User: How can a nanobody grip a mostly helical surface where greasy leucines, cysteines and a tyrosine lie among charged side chains and glutamines? The target is a bacterial metalloregulator, a transcription factor of the ArsR/SmtB family.

Target sequence: METITLHHSAPQAVSLLKAMANERRLLILCYLLEGELSVGTMSDRLELSQSALSQHLAWLRRDGLVATRKESQTVFYRLRSQEVKSMIQLLQQMYC

Starting nanobody: EVQLVESGGGLVQAGGSLRLSCVASGIERKMPFSAWYRQPPGNERDWVATIIFGLTFYADSVKGRFTVSRDNAKNTLYLQMNSLEPEDTATYYCWDYFNKIWGQGTLVTVSS

A model of the two together, with the target as the first chain:
């Protein structure tokens, strides 16, 4: 956090909180701390159908919290938001 | 500095049980996001089970037989393995997702 002239507005904070306020989406973000993961790997680990997972990932992607990389027929997801990483760290400190 | 140490592996007959432990040292806080992986001889490391915020997830091959748990006071991750099969033979590793560190592994051998 060098020179930050931006201020956090309530709408930006609410948007972040809404994206994270779902058990499945929170777990997706936690798994992505590991690094890049494919949809298939996340589907298996979360015990979630690929269609349900894709809906959650679409939300996270639209909000800029995750990014994609395509390799052949496989799409990989990675964390993009530092605010998400900070929030996960705080939740870890509070509940674990 | 931060280390994970697995223990509890050994030789066991098919149908038997083992309990693995993973003790974390050098970590001031709990080990909240952790997993067990295993590497069968001559194969890649496979995911076994994960615990996140008290929620547990298992690979299909171990569901109903293995139970992951954590003792926060002892900063210890456990894997209770029941109804062991020869296919469960592997070196078992614990993994801390947040610090991105592996333990040294503990060997489990299941004989028929």
């Amino acid at each position: 956090m060098e020179t930050i002239t931006l201020h956090h507005s309530a709408p930006q904070a609410v948007s972040l909180l809404k994206a994270m306020a779902n058990e499945r989406r929170l777990l997706i973000l936690c798994y992505l701390l590991e690094g890049e993961l494919s949809v298939g790997t996340m589907s298996d680990r979360l015990e979630l159908s690929q269609s349900a997972l894709s809906q959650h990932l679409a939300w996270l992607r639209r909000d800029g919290l995750v990014a994609t990389r395509k390799e052949s027929q496989t799409v990989f997801y990675r964390l993009r938001s530092q605010e998400v990483k900070s929030m996960i760290q705080l939740l870890q400190q509070m509940y674990c | 500095e931060v280390q994970l140490v697995e223990s509890g592996g050994g030789l066991v007959q098919a149908g038997g049980s083992l309990r693995l432990s993973c003790v974390a040292s050098g970590i001031e806080r709990k080990m909240p996001f952790s997993a067990w992986y295993r590497q069968p001889p001559g194969n890649e490391r496979d995911w076994v089970a994960t615990i996140i915020f008290g929620l547990t997830f298992y690979a299909d091959s171990v569901k109903g037989r293995f139970t992951v748990s954590r003792d926060n006071a002892k900063n210890t991750l456990y894997l209770q393995m029941n109804s062991l099969e020869p296919e469960d033979t592997a070196t078992y590793y614990c993994w801390d997702y947040f610090n991105k560190i592996w333990g040294q592994g503990t060997l489990v051998t299941v004989s028929s």

Expert: The problem is to cover the nonpolar patches while leaving the polar groups with partners or access to water. The structures and binding effects discussed here come from prediction, so they are plausible estimates and not measurements. Residues are numbered sequentially along each chain, without an antibody numbering scheme. Each candidate is compared with the reference, the best design up to that point.

User: The first candidate changes binder Thr50 to Trp and Lys100 to His. Thr50, in CDR2, rests on target Tyr31, and Lys100, in CDR3, hydrogen-bonds to the backbone of target Leu33. What happens?

Expert: The pair is expected to hurt badly. No reliable binding arrangement emerges, so the new contacts are unknown. Tryptophan may be too bulky beside Tyr31, and histidine may not reach the backbone, but their effects cannot be separated.

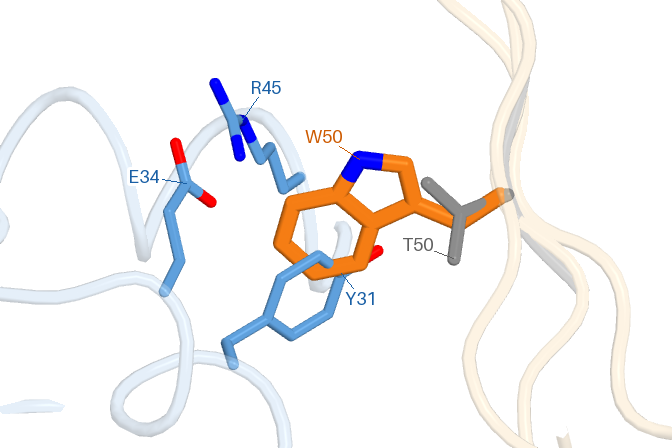
Thr50 to Trp, laid onto the earlier pose near target Tyr31, Glu34 and Arg45, with the old side chain gray, the new one orange and target residues blue. In every panel, a dashed line is a polar contact in that particular model; only those that persist from model to model count as bonds in the text.

User: Binder Pro32, in CDR1, lies against target Gln92 and Cys96. What about Pro32 to Arg?

Expert: That is expected to hurt greatly, and it leaves the nanobody's placement uncertain. A long, charged side chain probably fits poorly where a compact one meets the end of the target chain.

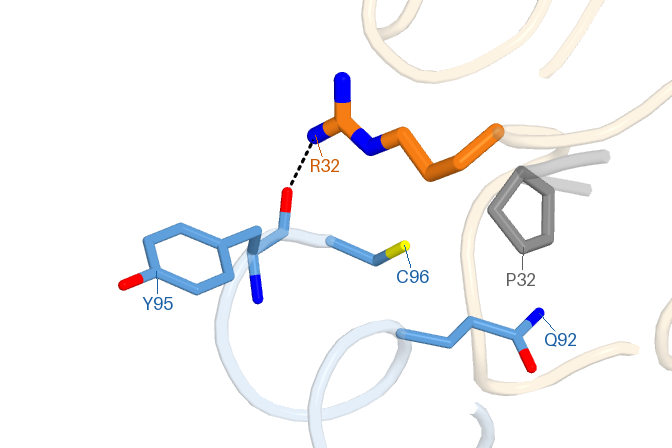
Pro32 to Arg, with target Gln92, Tyr95 and Cys96.

User: Suppose the binder takes Arg29 to Lys, Phe53 to Leu and Leu55 to Ser. Arg29, in CDR1, grazes target Gln93. In CDR2, Phe53 contacts target Leu91 and Cys96, while Leu55 contacts Glu23 and Leu27.

Expert: Together they are expected to hurt severely. The complex is too uncertain to read contacts from. Both CDR2 substitutions remove nonpolar surface, a plausible cause, although no single substitution can be blamed.

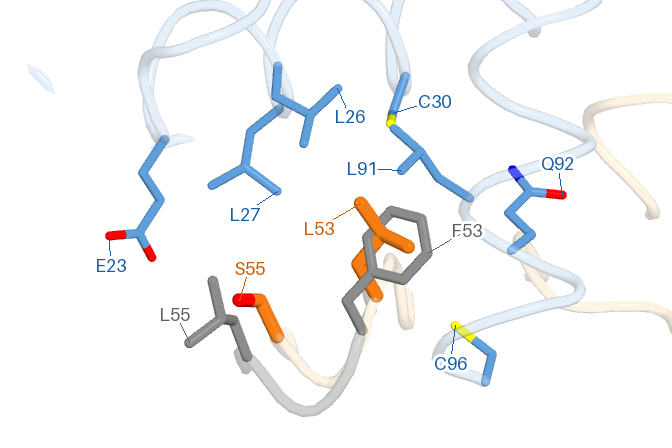
Phe53 to Leu and Leu55 to Ser, with target residues including Glu23, Leu27, Leu91 and Cys96.

User: And binder Phe53 to Tyr alone, changing the ring that sits on target Leu91 and Cys96?

Expert: The added hydroxyl is expected to hurt a great deal, and no dependable pose remains. The ring presumably occupies a snug, nonpolar spot, where a hydroxyl would give up water without finding room or a partner.

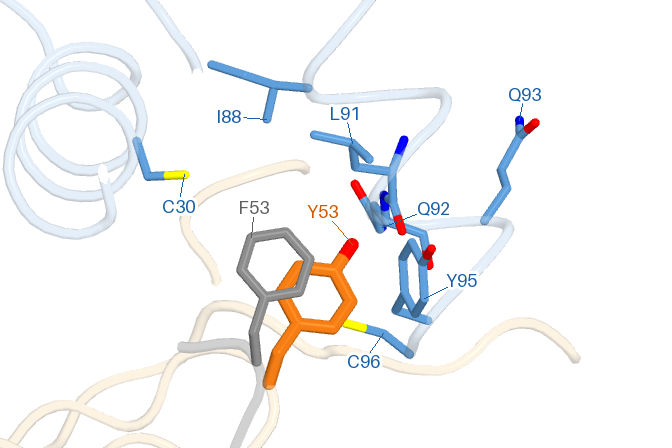
Phe53 to Tyr, laid onto the earlier pose, with target residues including Cys30, Leu91 and Cys96.

User: Binder Phe33, in CDR1, leans on target Cys30 and Leu33. How does Phe33 to Tyr fare?

Expert: It is expected to hurt heavily. The prediction settles on no clear complex. One possibility is that the position has no space for anything longer than phenylalanine.

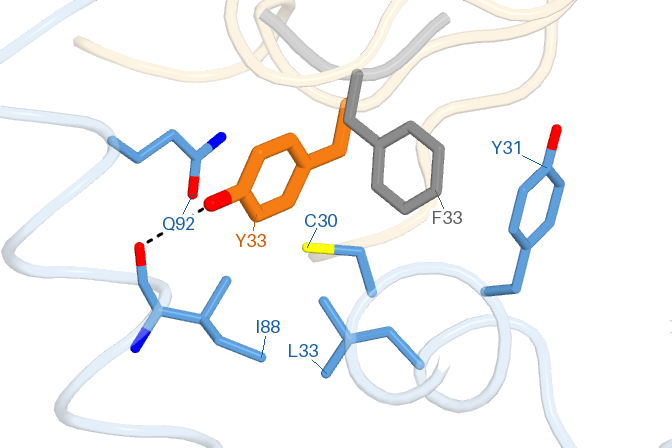
Phe33 to Tyr, with target residues including Cys30, Leu33 and Gln92.

User: Take three CDR2 substitutions: Phe53 to Lys, Leu55 to Met and Phe57 to Met. The original residues cover target Leu91 and Cys96, Glu23 and Leu27, and Leu27 and Leu46, respectively.

Expert: This combination is expected to hurt sharply, with no trustworthy docking. It trades shaped hydrophobic side chains for flexible ones and brings a charge toward Leu91. Either could contribute.

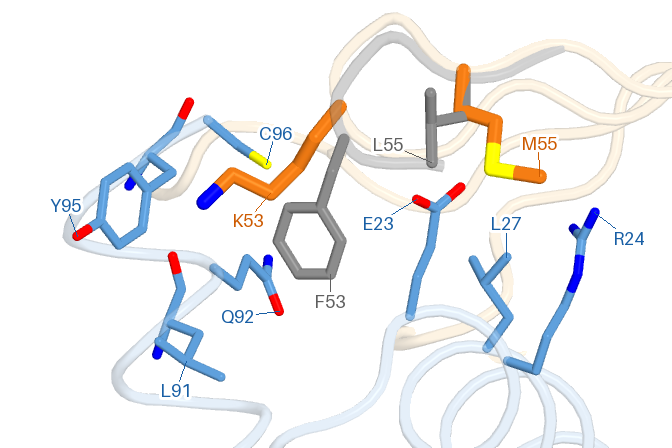
Phe53 to Lys and Leu55 to Met, laid onto the earlier pose, with target residues including Glu23, Leu27, Leu91 and Cys96.

User: Binder Ile52, also in CDR2, nestles against target Leu27, Cys30 and Tyr31. What does Ile52 to Arg do?

Expert: Arginine there is expected to hurt considerably, and the binding geometry becomes unclear. Those target residues form a largely nonpolar face on one helix, which likely offers nothing to compensate for burying a positive charge.

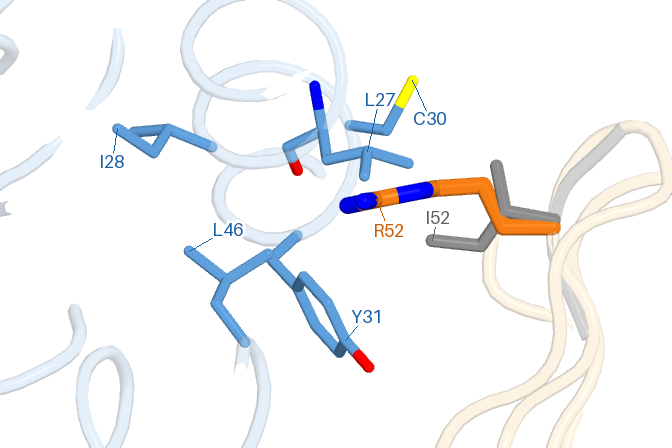
Ile52 to Arg, laid onto the earlier pose, with target residues including Leu27, Cys30 and Tyr31.

User: In CDR3, binder Phe98 touches target Leu33, Gln89 and Gln92. What about Phe98 to Arg?

Expert: It is expected to hurt, though less drastically. Again the pose is unresolved. Arginine can hydrogen-bond to glutamines in principle, but this spot seems to prefer a nonpolar side chain.

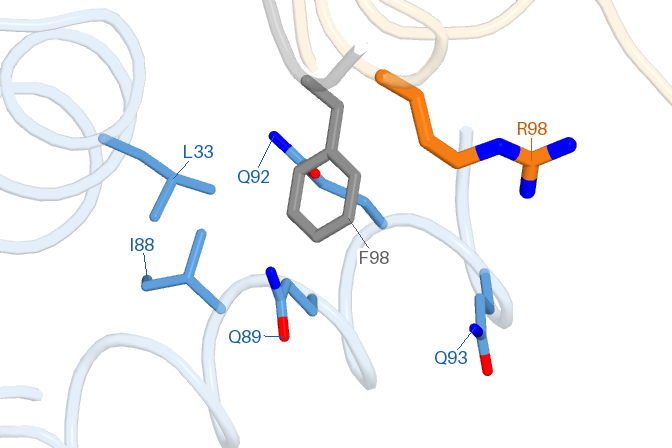
Phe98 to Arg, with target residues including Leu33, Gln89 and Gln92.

User: Binder Phe57 spans target Leu27 and Leu46. How does Phe57 to Asn compare with the reference?

Expert: Asparagine is expected to hurt, and it yields no convincing placement. A short polar amide probably cannot cover those leucines as the ring does.

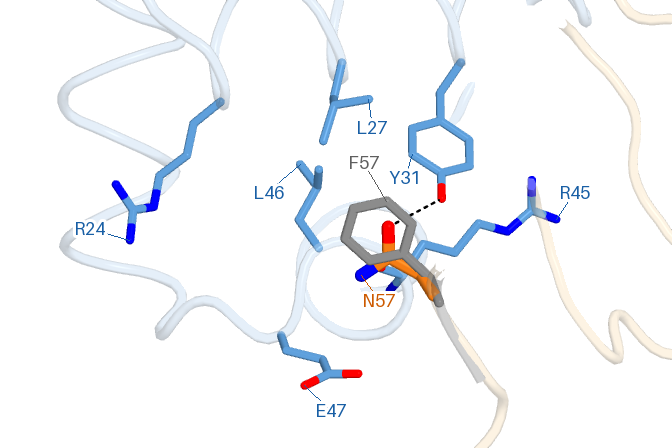
Phe57 to Asn, with target residues including Leu27, Tyr31 and Leu46.

User: Back at binder Phe33, which contacts target Cys30 and Leu33, what about Phe33 to Leu?

Expert: This is expected to make little difference, so the starting design remains the reference. The leucine keeps the contact with Cys30 but not with target Leu33, and binder Phe98 loses touch with target Gln92. An aromatic ring appears to be dispensable at position 33.

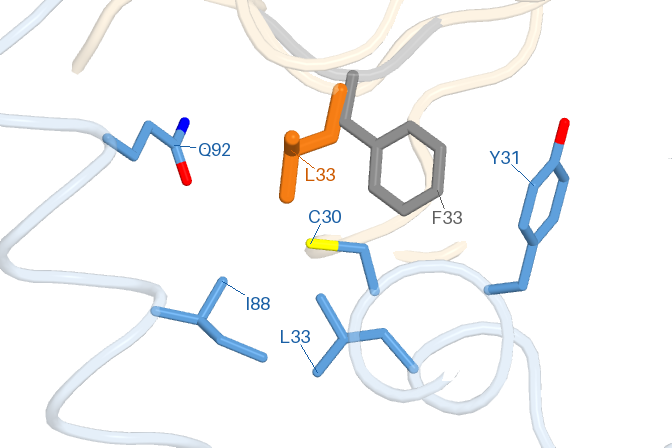
Phe33 to Leu, with target residues including Cys30, Leu33 and Gln92.

User: Consider binder Lys30 to Leu, Pro32 to Ala and Phe98 to Leu. Lys30, in CDR1, only brushes target Gln92 and Cys96. Pro32 rests on those same residues, and Phe98 on Leu33, Gln89 and Gln92.

Expert: The set is expected to help, and this candidate becomes the reference. Binder Ala32 and Leu98 preserve their predecessors' contacts, while Leu30 has no lasting contact with the target. Binder Arg29 gains a hydrogen bond to the backbone of target Cys96.

Replacing proline may let CDR1 settle differently, though the gain belongs to the three substitutions together. Positions 32 and 98 each accept another nonpolar residue here, which fits the poor predictions for arginine at both.

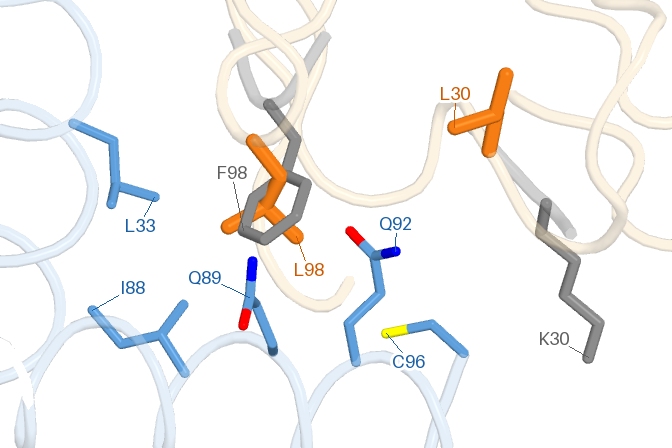
Phe98 to Leu and Lys30 to Leu, with target residues including Leu33, Gln89, Gln92 and Cys96.

User: On that reference, try binder Met31 to Leu and Leu55 to Tyr. Met31, in CDR1, makes no consistent target contact, and Leu55 lies on target Glu23 and Leu27.

Expert: These are expected to help, and both carry forward into a new reference. Binder Tyr55 still covers Leu27 and now hydrogen-bonds to Glu23. Binder Leu31 stays off the target, and Phe33 picks up a contact with target Cys96.

Tyrosine plausibly suits this boundary, offering a ring to the leucine and a hydroxyl to the carboxylate. An indirect contribution from Leu31 remains possible.

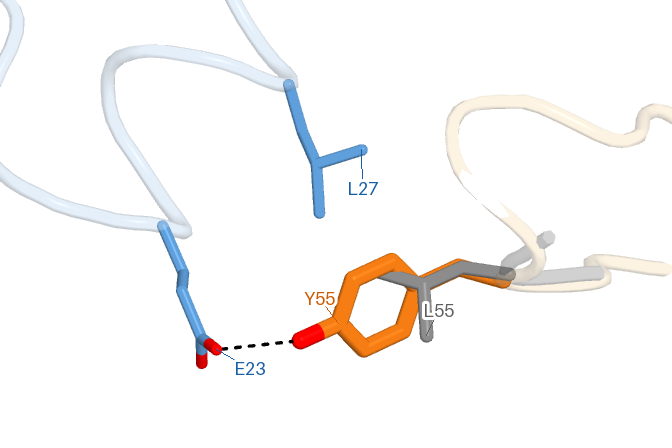
Leu55 to Tyr, with target Glu23 and Leu27.

User: Binder Phe33 now sits against target Cys30, Ile88, Gln92 and Cys96. What does Phe33 to Asn do?

Expert: It is expected to help, and the reference now includes it. Asn33 gives up the other contacts but packs against Gln92 and hydrogen-bonds to it. Binder Phe53 also reaches Gln92, and Leu98 reaches target Lys85, while Arg29 loses a backbone hydrogen bond with Gln92.

At position 33, the larger tyrosine is unfavorable, leucine is neutral and asparagine is favorable, although asparagine comes in a changed background. That suggests limited room and a benefit from pairing with the glutamine.

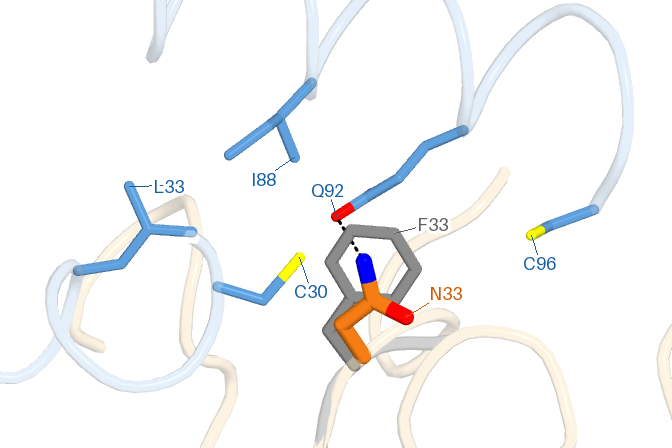
Phe33 to Asn, with target residues including Cys30, Ile88, Gln92 and Cys96.

User: Binder Thr50 still rests on target Tyr31. What about Thr50 to Leu by itself?

Expert: That is expected to hurt markedly. Leu50 keeps touching Tyr31, but binder Phe57 loses its own contact with that tyrosine. Binder Trp95 comes away from target Glu34, and Asn33 no longer packs on Gln92, although Arg29 gains hydrogen bonds with target Gln92 and Gln93.

The larger side chain may nudge its neighbors out of position, which would also fit the earlier candidate with tryptophan. These shifts only partly explain so large a drop.

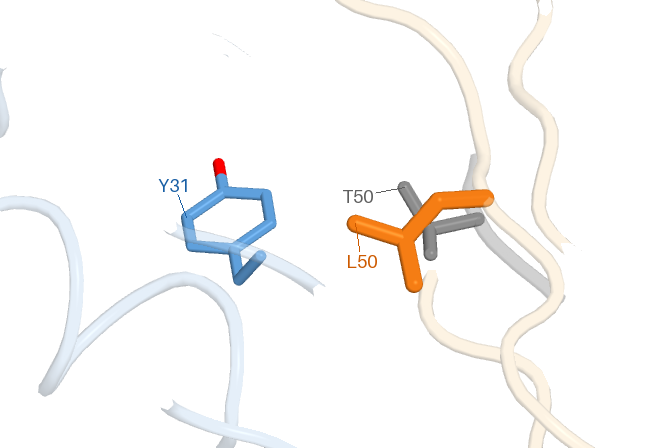
Thr50 to Leu, with target Tyr31.

User: How about binder Thr56 to Leu and Lys100 to Ala? Thr56, in CDR2, has no regular target contact, and Lys100 now only skims target Leu33 and Glu34.

Expert: The pair is expected to leave binding about the same, and neither is kept. Neither new side chain holds a contact with the target. Binder Arg29 gains interactions with target Gln92 and Gln93, while Asn33 and Leu98 stop packing against Gln92. The lysine seems to matter little in this reference.

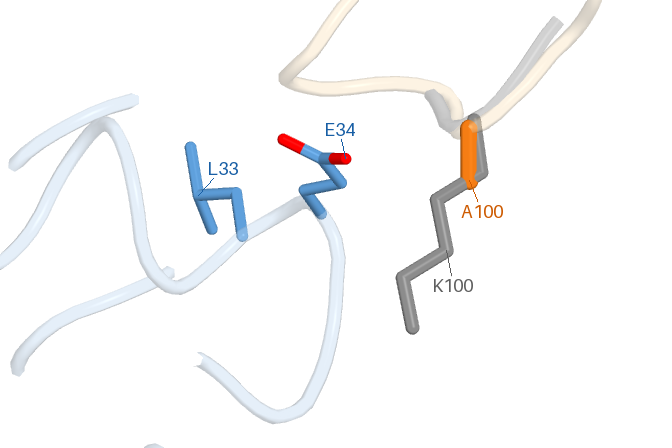
Lys100 to Ala, with target Leu33 and Glu34.

User: Take binder Phe53 to Val and Phe57 to Leu. Phe53 now contacts target Leu26, Cys30, Leu91, Gln92 and Cys96, and Phe57 contacts Leu27, Tyr31, Arg45 and Leu46.

Expert: The two are expected to hurt profoundly, and no credible pose survives. Both replacements are nonpolar, so greasiness alone seems insufficient. The size and flat shape of one or both rings probably matter.

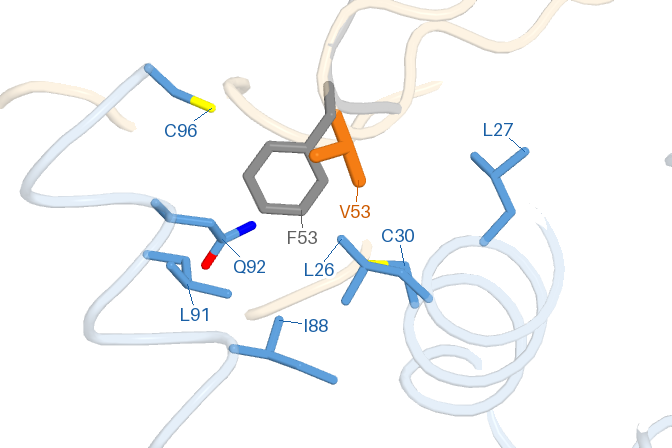
Phe53 to Val, with target residues including Leu26, Cys30, Leu91 and Cys96.

User: Which design is best overall?

Expert: It is the one carrying Lys30 to Leu, Met31 to Leu, Pro32 to Ala, Phe33 to Asn, Leu55 to Tyr and Phe98 to Leu. It is predicted to bind far better than the start, with a confidently modelled interface.

Final nanobody: EVQLVESGGGLVQAGGSLRLSCVASGIERLLANSAWYRQPPGNERDWVATIIFGYTFYADSVKGRFTVSRDNAKNTLYLQMNSLEPEDTATYYCWDYLNKIWGQGTLVTVSS

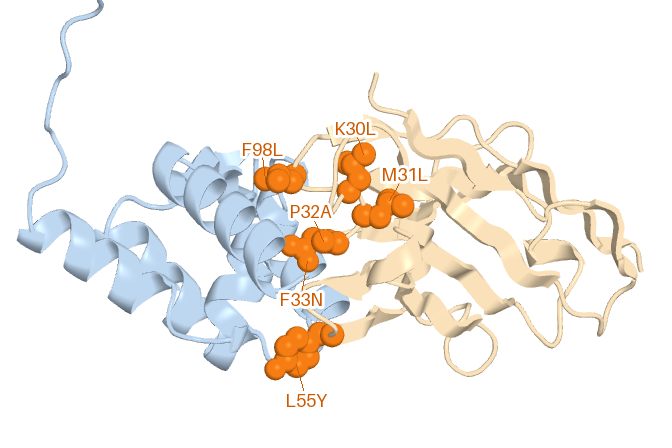
The whole final complex, with the target pale blue, the binder pale orange and side chains that differ from the start as orange spheres.

User: What does this target want from a binder?

Expert: The predictions favor a hydrophobic core supplied by CDR2. Binder Ile52 covers target Leu27, Cys30 and Tyr31, Phe53 fits among Leu26, Cys30, Leu91 and Cys96, and Phe57 spans Leu27, Tyr31 and Leu46. Beside them, position 50 does best with its small threonine. A compact residue such as alanine suits position 32, and a nonpolar one such as leucine suits position 98.

Around that core, they favor polar groups with specific partners: binder Asn33 with target Gln92, Tyr55 with Glu23, and Arg29 with the Cys96 backbone. The modelled interface also uses binder Tyr37 and Trp47 against target Arg45, Lys63 with Glu47, and Trp95 and Tyr97 against Glu34, though no candidate varies those positions.

The changes to avoid, by these predictions, are arginine at binder positions 32, 52 or 98, extra bulk at 33 or 50, and replacing the phenylalanine at 53 or 57, even with tyrosine at 53.